The binder covered a surface where exposed β-strands ran alongside a helix and the loop that followed it. This surface belonged to a response regulator receiver domain-containing protein from Algoriphagus, and the binder was a nanobody of 119 residues. All structures and effects on binding described here were predicted by computation, and none should be taken as an experimental result.

Target sequence: MNFKEKIILHVDDDPDDRDLLREVMQKVAPNVKLTFAINGLQALETLNLAKETQSLPCLIVLDLNMPYLNGAQTFERIKADTSLSKIPIVVLSSGENPSDKSMFSQAGVDYFAKPIEFSALKAIGSHLANLCC

Starting nanobody: QVQLVESGGGLVQAGGSLRLSCGASGTIIRFYAVGWYRQASGKQRELVASINSAGNTNYADSVKGRFTISRDNAKNTVYLQMNSLKPEDTAVYYCKALRYGPEEAEIYWGQGTQVTVSS

Folding the sequences together gives this model.
Amino acid sequence: MNFKEKIILHVDDDPDDRDLLREVMQKVAPNVKLTFAINGLQALETLNLAKETQSLPCLIVLDLNMPYLNGAQTFERIKADTSLSKIPIVVLSSGENPSDKSMFSQAGVDYFAKPIEFSALKAIGSHLANLCC
Amino acid sequence: QVQLVESGGGLVQAGGSLRLSCGASGTIIRFYAVGWYRQASGKQRELVASINSAGNTNYADSVKGRFTISRDNAKNTVYLQMNSLKPEDTAVYYCKALRYGPEEAEIYWGQGTQVTVSS
């Protein structure tokens, strides 16, 4: 994969959560570009265009509770595309649903509950930066 | 406020040439990955050529050697030079652009321009 720019695509419909992760990533990995999709449909449109234009992100951070196409549905569509399935995915969820946690754990996908503490989010942000090469 | 406007389409005889332009306003095309797509009547839209923000290009097999995509940052425009046109190149041509913005991933499309190649 060609990672001339390190880009994380954060898929989350909550603007406060998007702003918070952006703030964290600016502190822990300022050379990583964080950009957003506000739902699963926009995420898929972005990823499909990115593969056709040689602009794929190095990491996808995926929220599960989104309108239109939810995070689990979005995950399945990404994994079904051989060009997209190689992109690492981290799930960052606002709540713990045992069924979802079990499903992603079995798939070998990092699953984190969105932390209350900023310092915990910084630790997750550092992990995200490491996964993005 | 961001707009992409395609131009340069028209009627041309087989073997002829056209240059399509994808002009951007309200933004700076340099930061975008841009794809030219086409859709013939009754067919699915297909990628024709693309250029990413680093300048790397890609072409559909059906147009390799005949079409050239390029970007002119001074004119804020992406071009598709189409040579040796064939009747099967007849379609509506669209540009579509992607930028990873400081907030949201940004995707814009144009309205399309008709290219008709007569035999």

Residues were numbered sequentially along each chain, without an antibody numbering scheme. In the starting model, the binder's CDR3 lay along the target strand running from Lys33 to Phe36, held by backbone hydrogen bonds, and also reached Glu45, Thr46, Leu49 and Ala50 on the helix. CDR1, CDR2 and nearby framework residues met the target's Glu52, Thr53 and Gln54. Each variant carried a single mutation and was compared with the incumbent, the best design up to that point.

The first variant, P102N in CDR3, was a better predicted binder than the starting design. The proline had only grazed the target's Arg22 and Leu34, and the asparagine did little more, adding a faint contact with Lys33. The larger changes were next door: the binder's Glu103 and Glu104 settled against the target's Phe36, and Glu103 no longer sat close to the similarly charged Asp19. In exchange, the binder's Tyr100 stopped packing against target Lys33, and Ala105 lost a backbone hydrogen bond to target Thr35. Removing proline's rigid ring may have let the loop lie more comfortably along the strand. This variant became the incumbent.

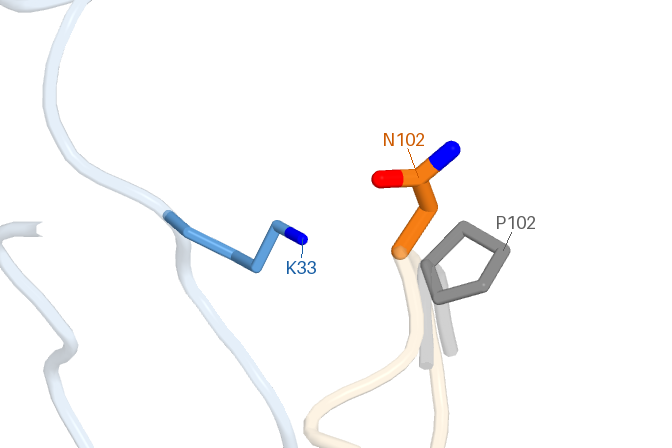
P102N is shown near the target's Lys33, with the old side chain in gray, the new one in orange and target residues in blue. The close-ups each come from a single predicted structure, whose polar contacts are dashed; the text counts only contacts that most of the models share.

Y100K, also in CDR3, scored far below the incumbent. The tyrosine had rested against the target's Ile7, Thr35 and Ser55, with its backbone hydrogen-bonded to Lys33 and its hydroxyl to the backbone of Ser55. With lysine, the nanobody could not be placed reliably on the target. A thin, flexible chain was probably a poor substitute for a broad ring that also held a polar group in a fixed position.

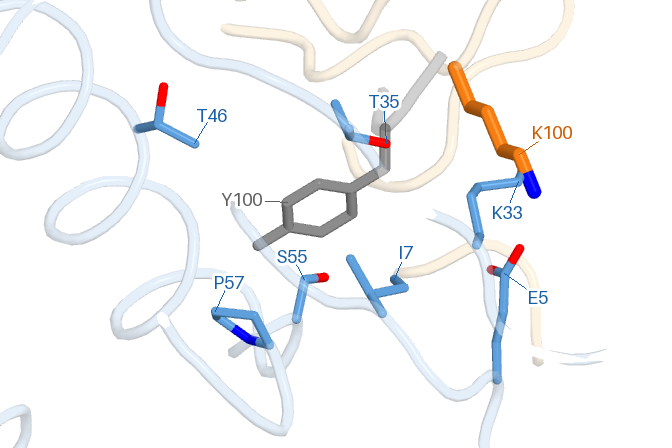
Y100K is overlaid on the earlier design's pose, with target residues including Ile7, Lys33, Thr35 and Ser55.

In CDR2, N58Q was computed to be strongly unfavorable. The asparagine had merely brushed the target's Gln54, yet lengthening it by one methylene left the binding mode uncertain. So slight a contact did not explain so large an effect.

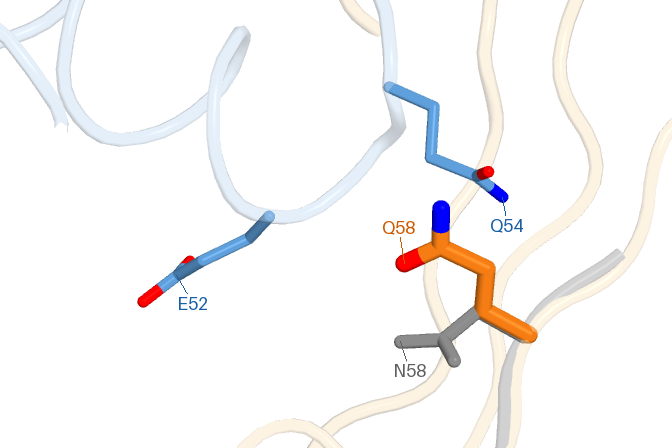
N58Q is overlaid on the earlier design's pose beside the target's Glu52 and Gln54.

Predicted affinity was lower with the CDR3 mutation E104V. The glutamate had lain against the target's Phe36 and formed a hydrogen bond with Gln42. Valine kept the Phe36 contact but had no polar group to offer Gln42. The binder's Glu103 also came away from target Phe36, and Ile107 from target Thr46. Valine branches close to the backbone, so it may have shifted the surrounding loop, and the cost could not be assigned to the missing hydrogen bond alone.

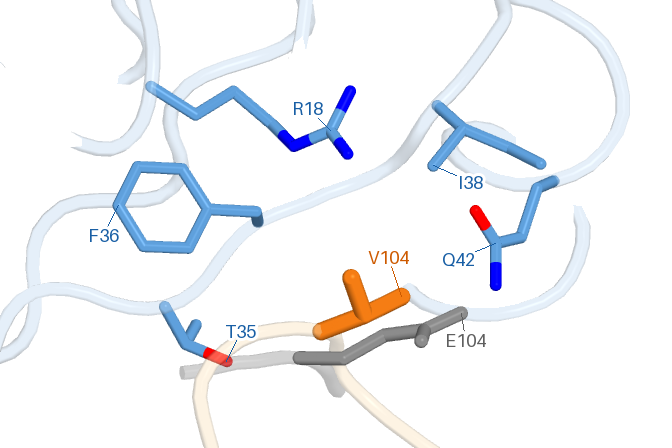
E104V is shown with nearby target residues, including Thr35, Phe36, Ile38 and Gln42.

The variant carrying Y100R was a much poorer predicted binder. No dependable model of the complex emerged once the tyrosine's contacts with the target's Ile7, Thr35 and Ser55 were disturbed. Arginine is large and ends in a flat group that can donate hydrogen bonds, but that group is charged and sits on a flexible stalk. Size alone apparently could not replace the aromatic ring.

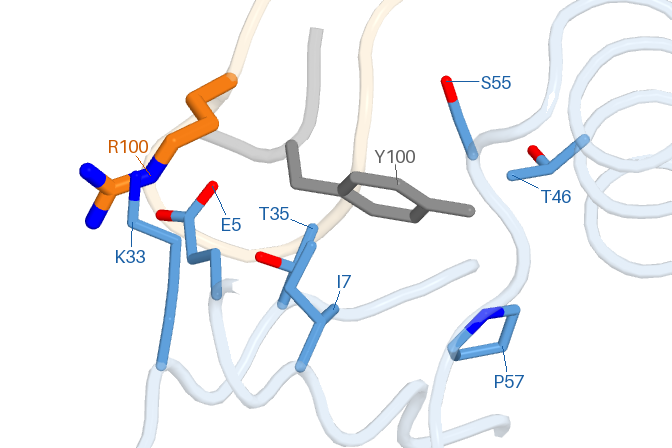
Y100R is overlaid on the earlier design's pose, with target residues including Ile7, Lys33, Thr35 and Ser55.

G35Q, at the end of the binder's CDR1, was predicted to be very harmful. The glycine had made only a glancing contact with the target's Thr53, and the glutamine variant had no well-defined position on the target. A glycine can matter for the room it leaves, and a long side chain here may have crowded the target helix or the nanobody's own neighboring residues.

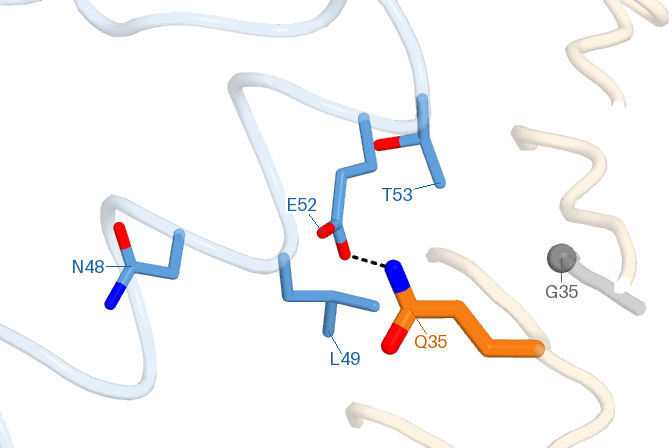
G35Q is shown facing the target's Asn48, Leu49, Glu52 and Thr53.

With I107A, late in CDR3, predicted affinity was far lower. The isoleucine had nestled against Glu45, Thr46 and Leu49 on the target helix, whereas the alanine variant could not be docked with any certainty. Even charged and polar residues present nonpolar carbons, and together with a leucine they can form a greasy patch. A lone methyl group was presumably too small to cover it.

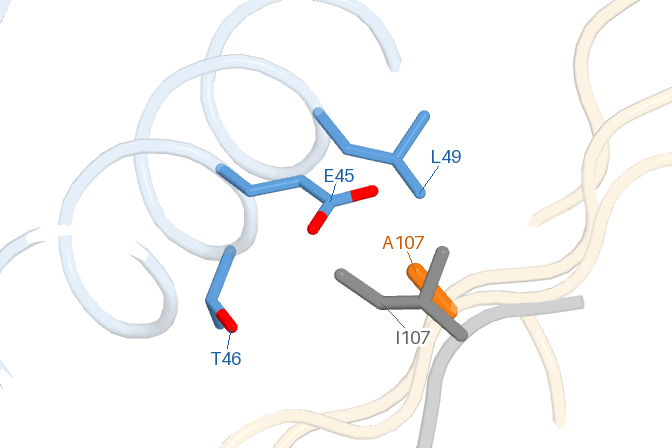
I107A is overlaid on the earlier design's pose against the target's Glu45, Thr46 and Leu49.

E104D scored far below the incumbent. Aspartate preserved the negative charge and the contact with the target's Phe36, but the shorter side chain made no hydrogen bond to Gln42. The binder's Ala105 also lost its backbone pairing with target Phe36, and Thr57, over in CDR2, lost its backbone hydrogen bond to target Gln54. These wider losses suggested that a carboxylate drawn closer to the main chain had unsettled the way the whole nanobody sat.

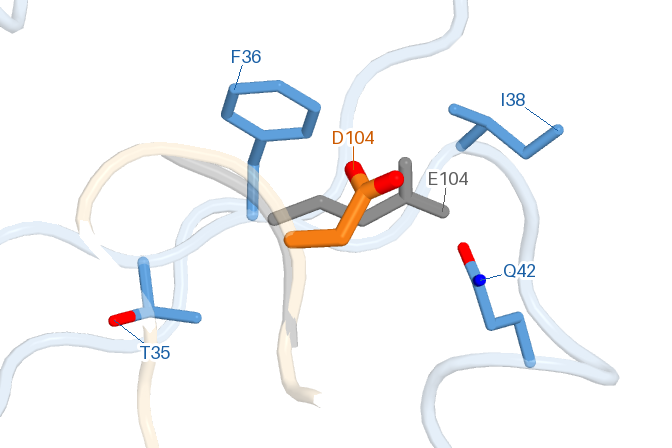
E104D is shown with the target's Thr35, Phe36, Ile38 and Gln42.

The mutation I107Q was computed to be highly unfavorable. Glutamine has roughly the bulk of isoleucine, but the model again found no convincing arrangement of the two proteins. Its amide needs water or hydrogen-bonding partners, which may have made it ill suited to lie across the target's Glu45, Thr46 and Leu49. Taken with the alanine result, this suggested that the position needed both bulk and nonpolar character.

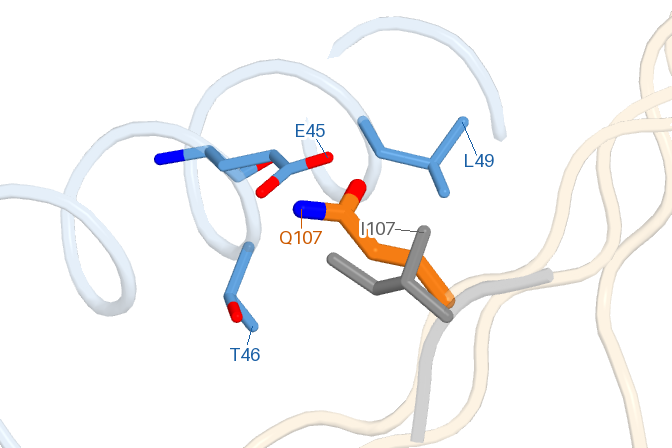
I107Q is overlaid on the earlier design's pose against the target's Glu45, Thr46 and Leu49.

In CDR1, Y32D was predicted to be helpful. The tyrosine had made no lasting contact with the target, and the aspartate ended up near the target's Glu5, a pairing of like charges that would ordinarily be a liability. Its own contacts therefore did not account for the gain. Elsewhere, the binder's Glu103 and Ala105 gained backbone hydrogen bonds to target Thr35, while Tyr100 stopped packing against target Ser55 but kept its hydrogen bond there. The benefit may have been indirect, through a better seating of CDR3 on the strand. This variant, carrying both P102N and Y32D, became the incumbent.

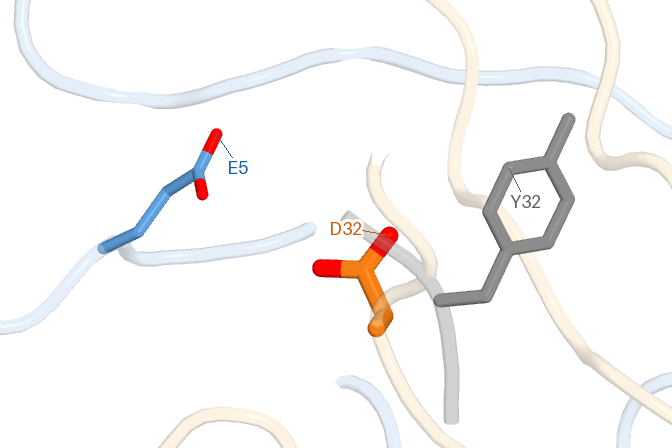
Y32D is shown beside the target's Glu5.

E104G was predicted to be harmless, scoring about level with the new incumbent. Glycine gave up the hydrogen bond to the target's Gln42 and only skimmed Thr35 and Phe36, while the binder's Glu103 lost its hold on both of those strand residues. Other contacts appeared: the binder's Asp32 formed a salt bridge with target Lys33, Tyr100 leaned on that same lysine, and Ala105 met target Thr46. A more flexible loop may have traded one set of contacts for another. The Gln42 bond thus seemed dispensable, at least with Asp32 present, which valine and aspartate at 104 had not been tested with. The incumbent kept its glutamate.

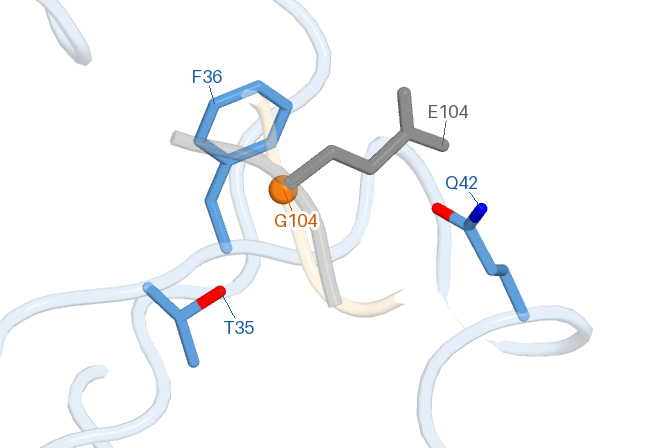
E104G is shown with the target's Thr35, Phe36 and Gln42.

Predicted affinity was essentially unchanged by A54G in CDR2. Neither the incumbent's alanine nor the glycine stayed in contact with the target, so removing the methyl group probably took nothing from the interface. The mutation was not carried forward.

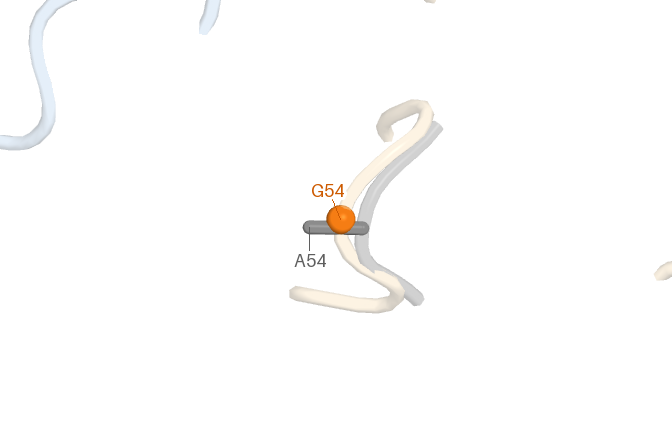
A54G is shown with no target residue close enough to be drawn.

Nearby, N56S was computed to be neutral. Asparagine and serine each made only fleeting contact with the target's Gln54, consistent with an edge position where either small polar side chain would serve. The incumbent stayed as it was.

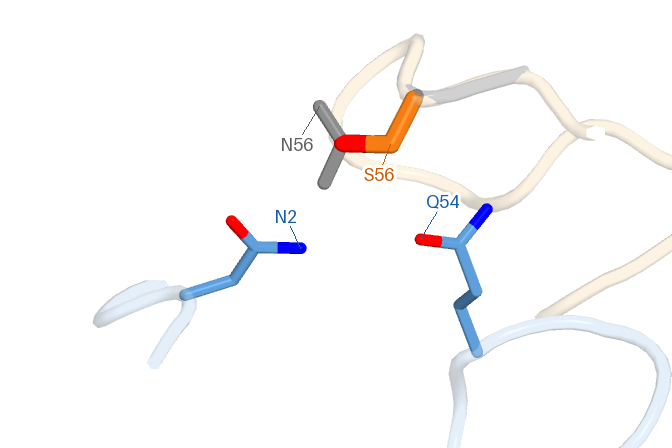
N56S is shown near the target's Asn2 and Gln54.

Y100N gave a far poorer predicted binder. The asparagine still met the target's Ile7 and Thr35 and kept the backbone hydrogen bond to Lys33, but the bond to the backbone of Ser55 was gone. The binder's Glu103 also left target Phe36. New contacts did not make up the difference: binder Asn102 hydrogen-bonded to the backbone of target Leu34, Glu104 rested against target Gln42, and Ala105 against target Thr46. Asparagine was likely too short to span the gap from the strands to the Ser55 loop as tyrosine had.

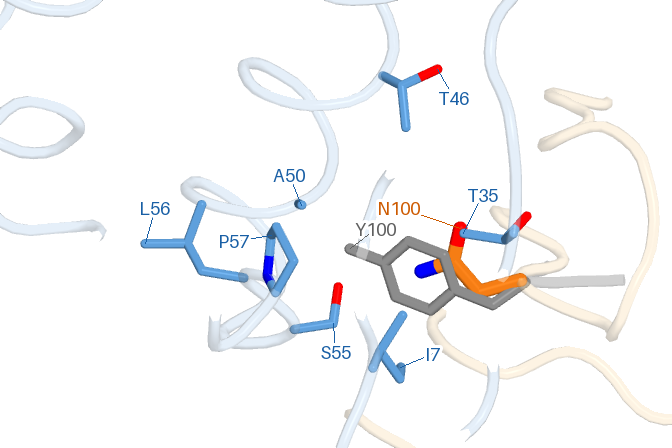
Y100N is shown among target residues including Ile7, Thr35, Ser55 and Pro57.

Y100V was computed to be strongly unfavorable. Of the tyrosine's contacts, valine retained only the packing against the target's Thr35, losing Ile7 and the hydrogen bonds to Lys33 and Ser55. The rest of CDR3 exchanged contacts just as it had with asparagine. Nonpolar character without the reach of the ring appeared to be insufficient.

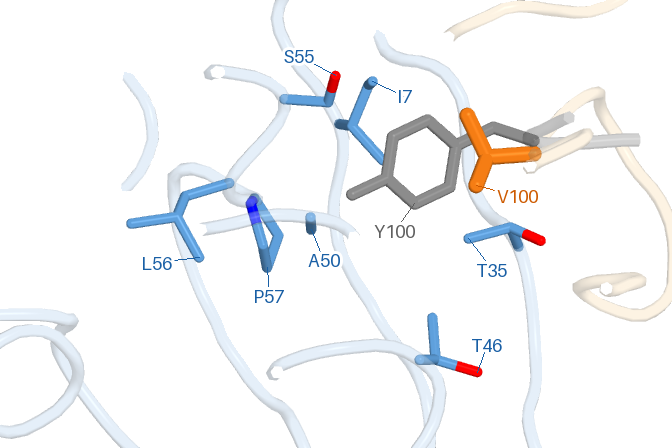
Y100V is shown among target residues including Ile7, Thr35, Ser55 and Pro57.

With Y100A, the design scored far below the incumbent. Cutting the side chain back to a methyl removed both the ring that had covered the target's Ile7 and Thr35 and the hydroxyl that had reached Ser55, and the predicted placement became unreliable. Charged, polar and small nonpolar replacements had all fared badly, pointing to the tyrosine's combination of shape and hydrogen bonding.

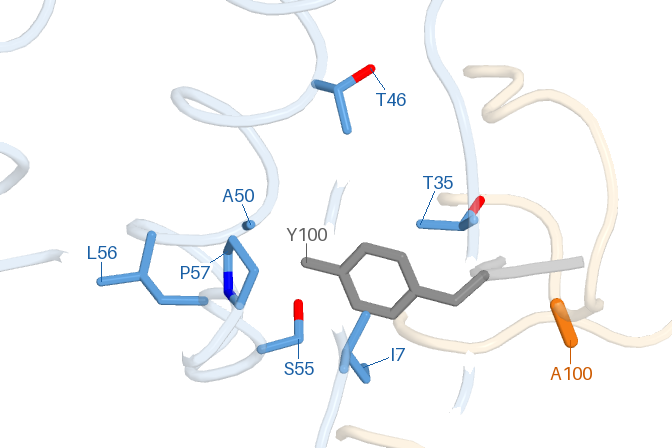
Y100A is shown among target residues including Ile7, Thr35, Ser55 and Pro57.

The best design overall carried P102N and Y32D. It was a far better predicted binder than the starting nanobody, and its interface was modelled with confidence.

Final nanobody: QVQLVESGGGLVQAGGSLRLSCGASGTIIRFDAVGWYRQASGKQRELVASINSAGNTNYADSVKGRFTISRDNAKNTVYLQMNSLKPEDTAVYYCKALRYGNEEAEIYWGQGTQVTVSS

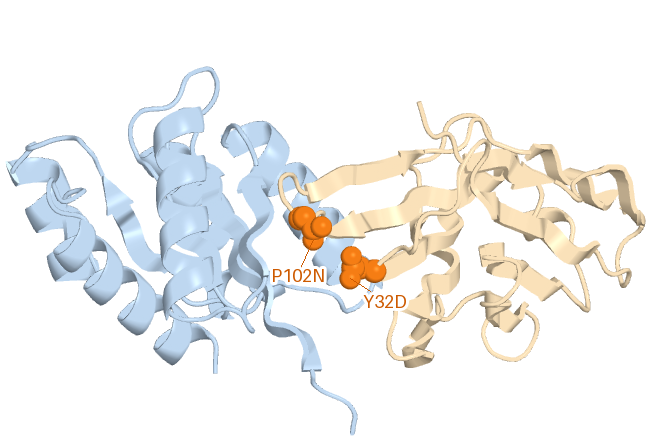
The whole final complex is shown with the target in pale blue, the binder in pale orange and the side chains changed by Y32D and P102N as orange spheres.

Against this target, the predictions favored a CDR3 that paired its backbone with the target's strand at Lys33, Thr35 and Phe36, anchored by a side chain at either end. At binder position 100 they favored tyrosine, with its ring on the target's Ile7 and Thr35 and its hydroxyl reaching the Ser55 backbone. At 107 they favored a bulky nonpolar residue, isoleucine, against the target's Glu45, Thr46 and Leu49. Between these anchors, asparagine scored above proline at 102, and glutamate or glycine suited 104. Aspartate scored above tyrosine at binder position 32, perhaps indirectly.

The modelled interface also included the binder's Lys96 and Leu98 on the target helix, and Ala33, Tyr37, Leu47, Ser50, Asn52 and Thr57 around the target's Glu52, Thr53 and Gln54, although none of these was tested. Binder positions 54 and 56 tolerated the small changes tried. The predictions argued against shrinking either anchor, placing a positive charge at 100 or an amide at 107, using valine or aspartate at 104, and putting glutamine in place of the binder's Gly35 or Asn58, even though those two residues hardly met the target.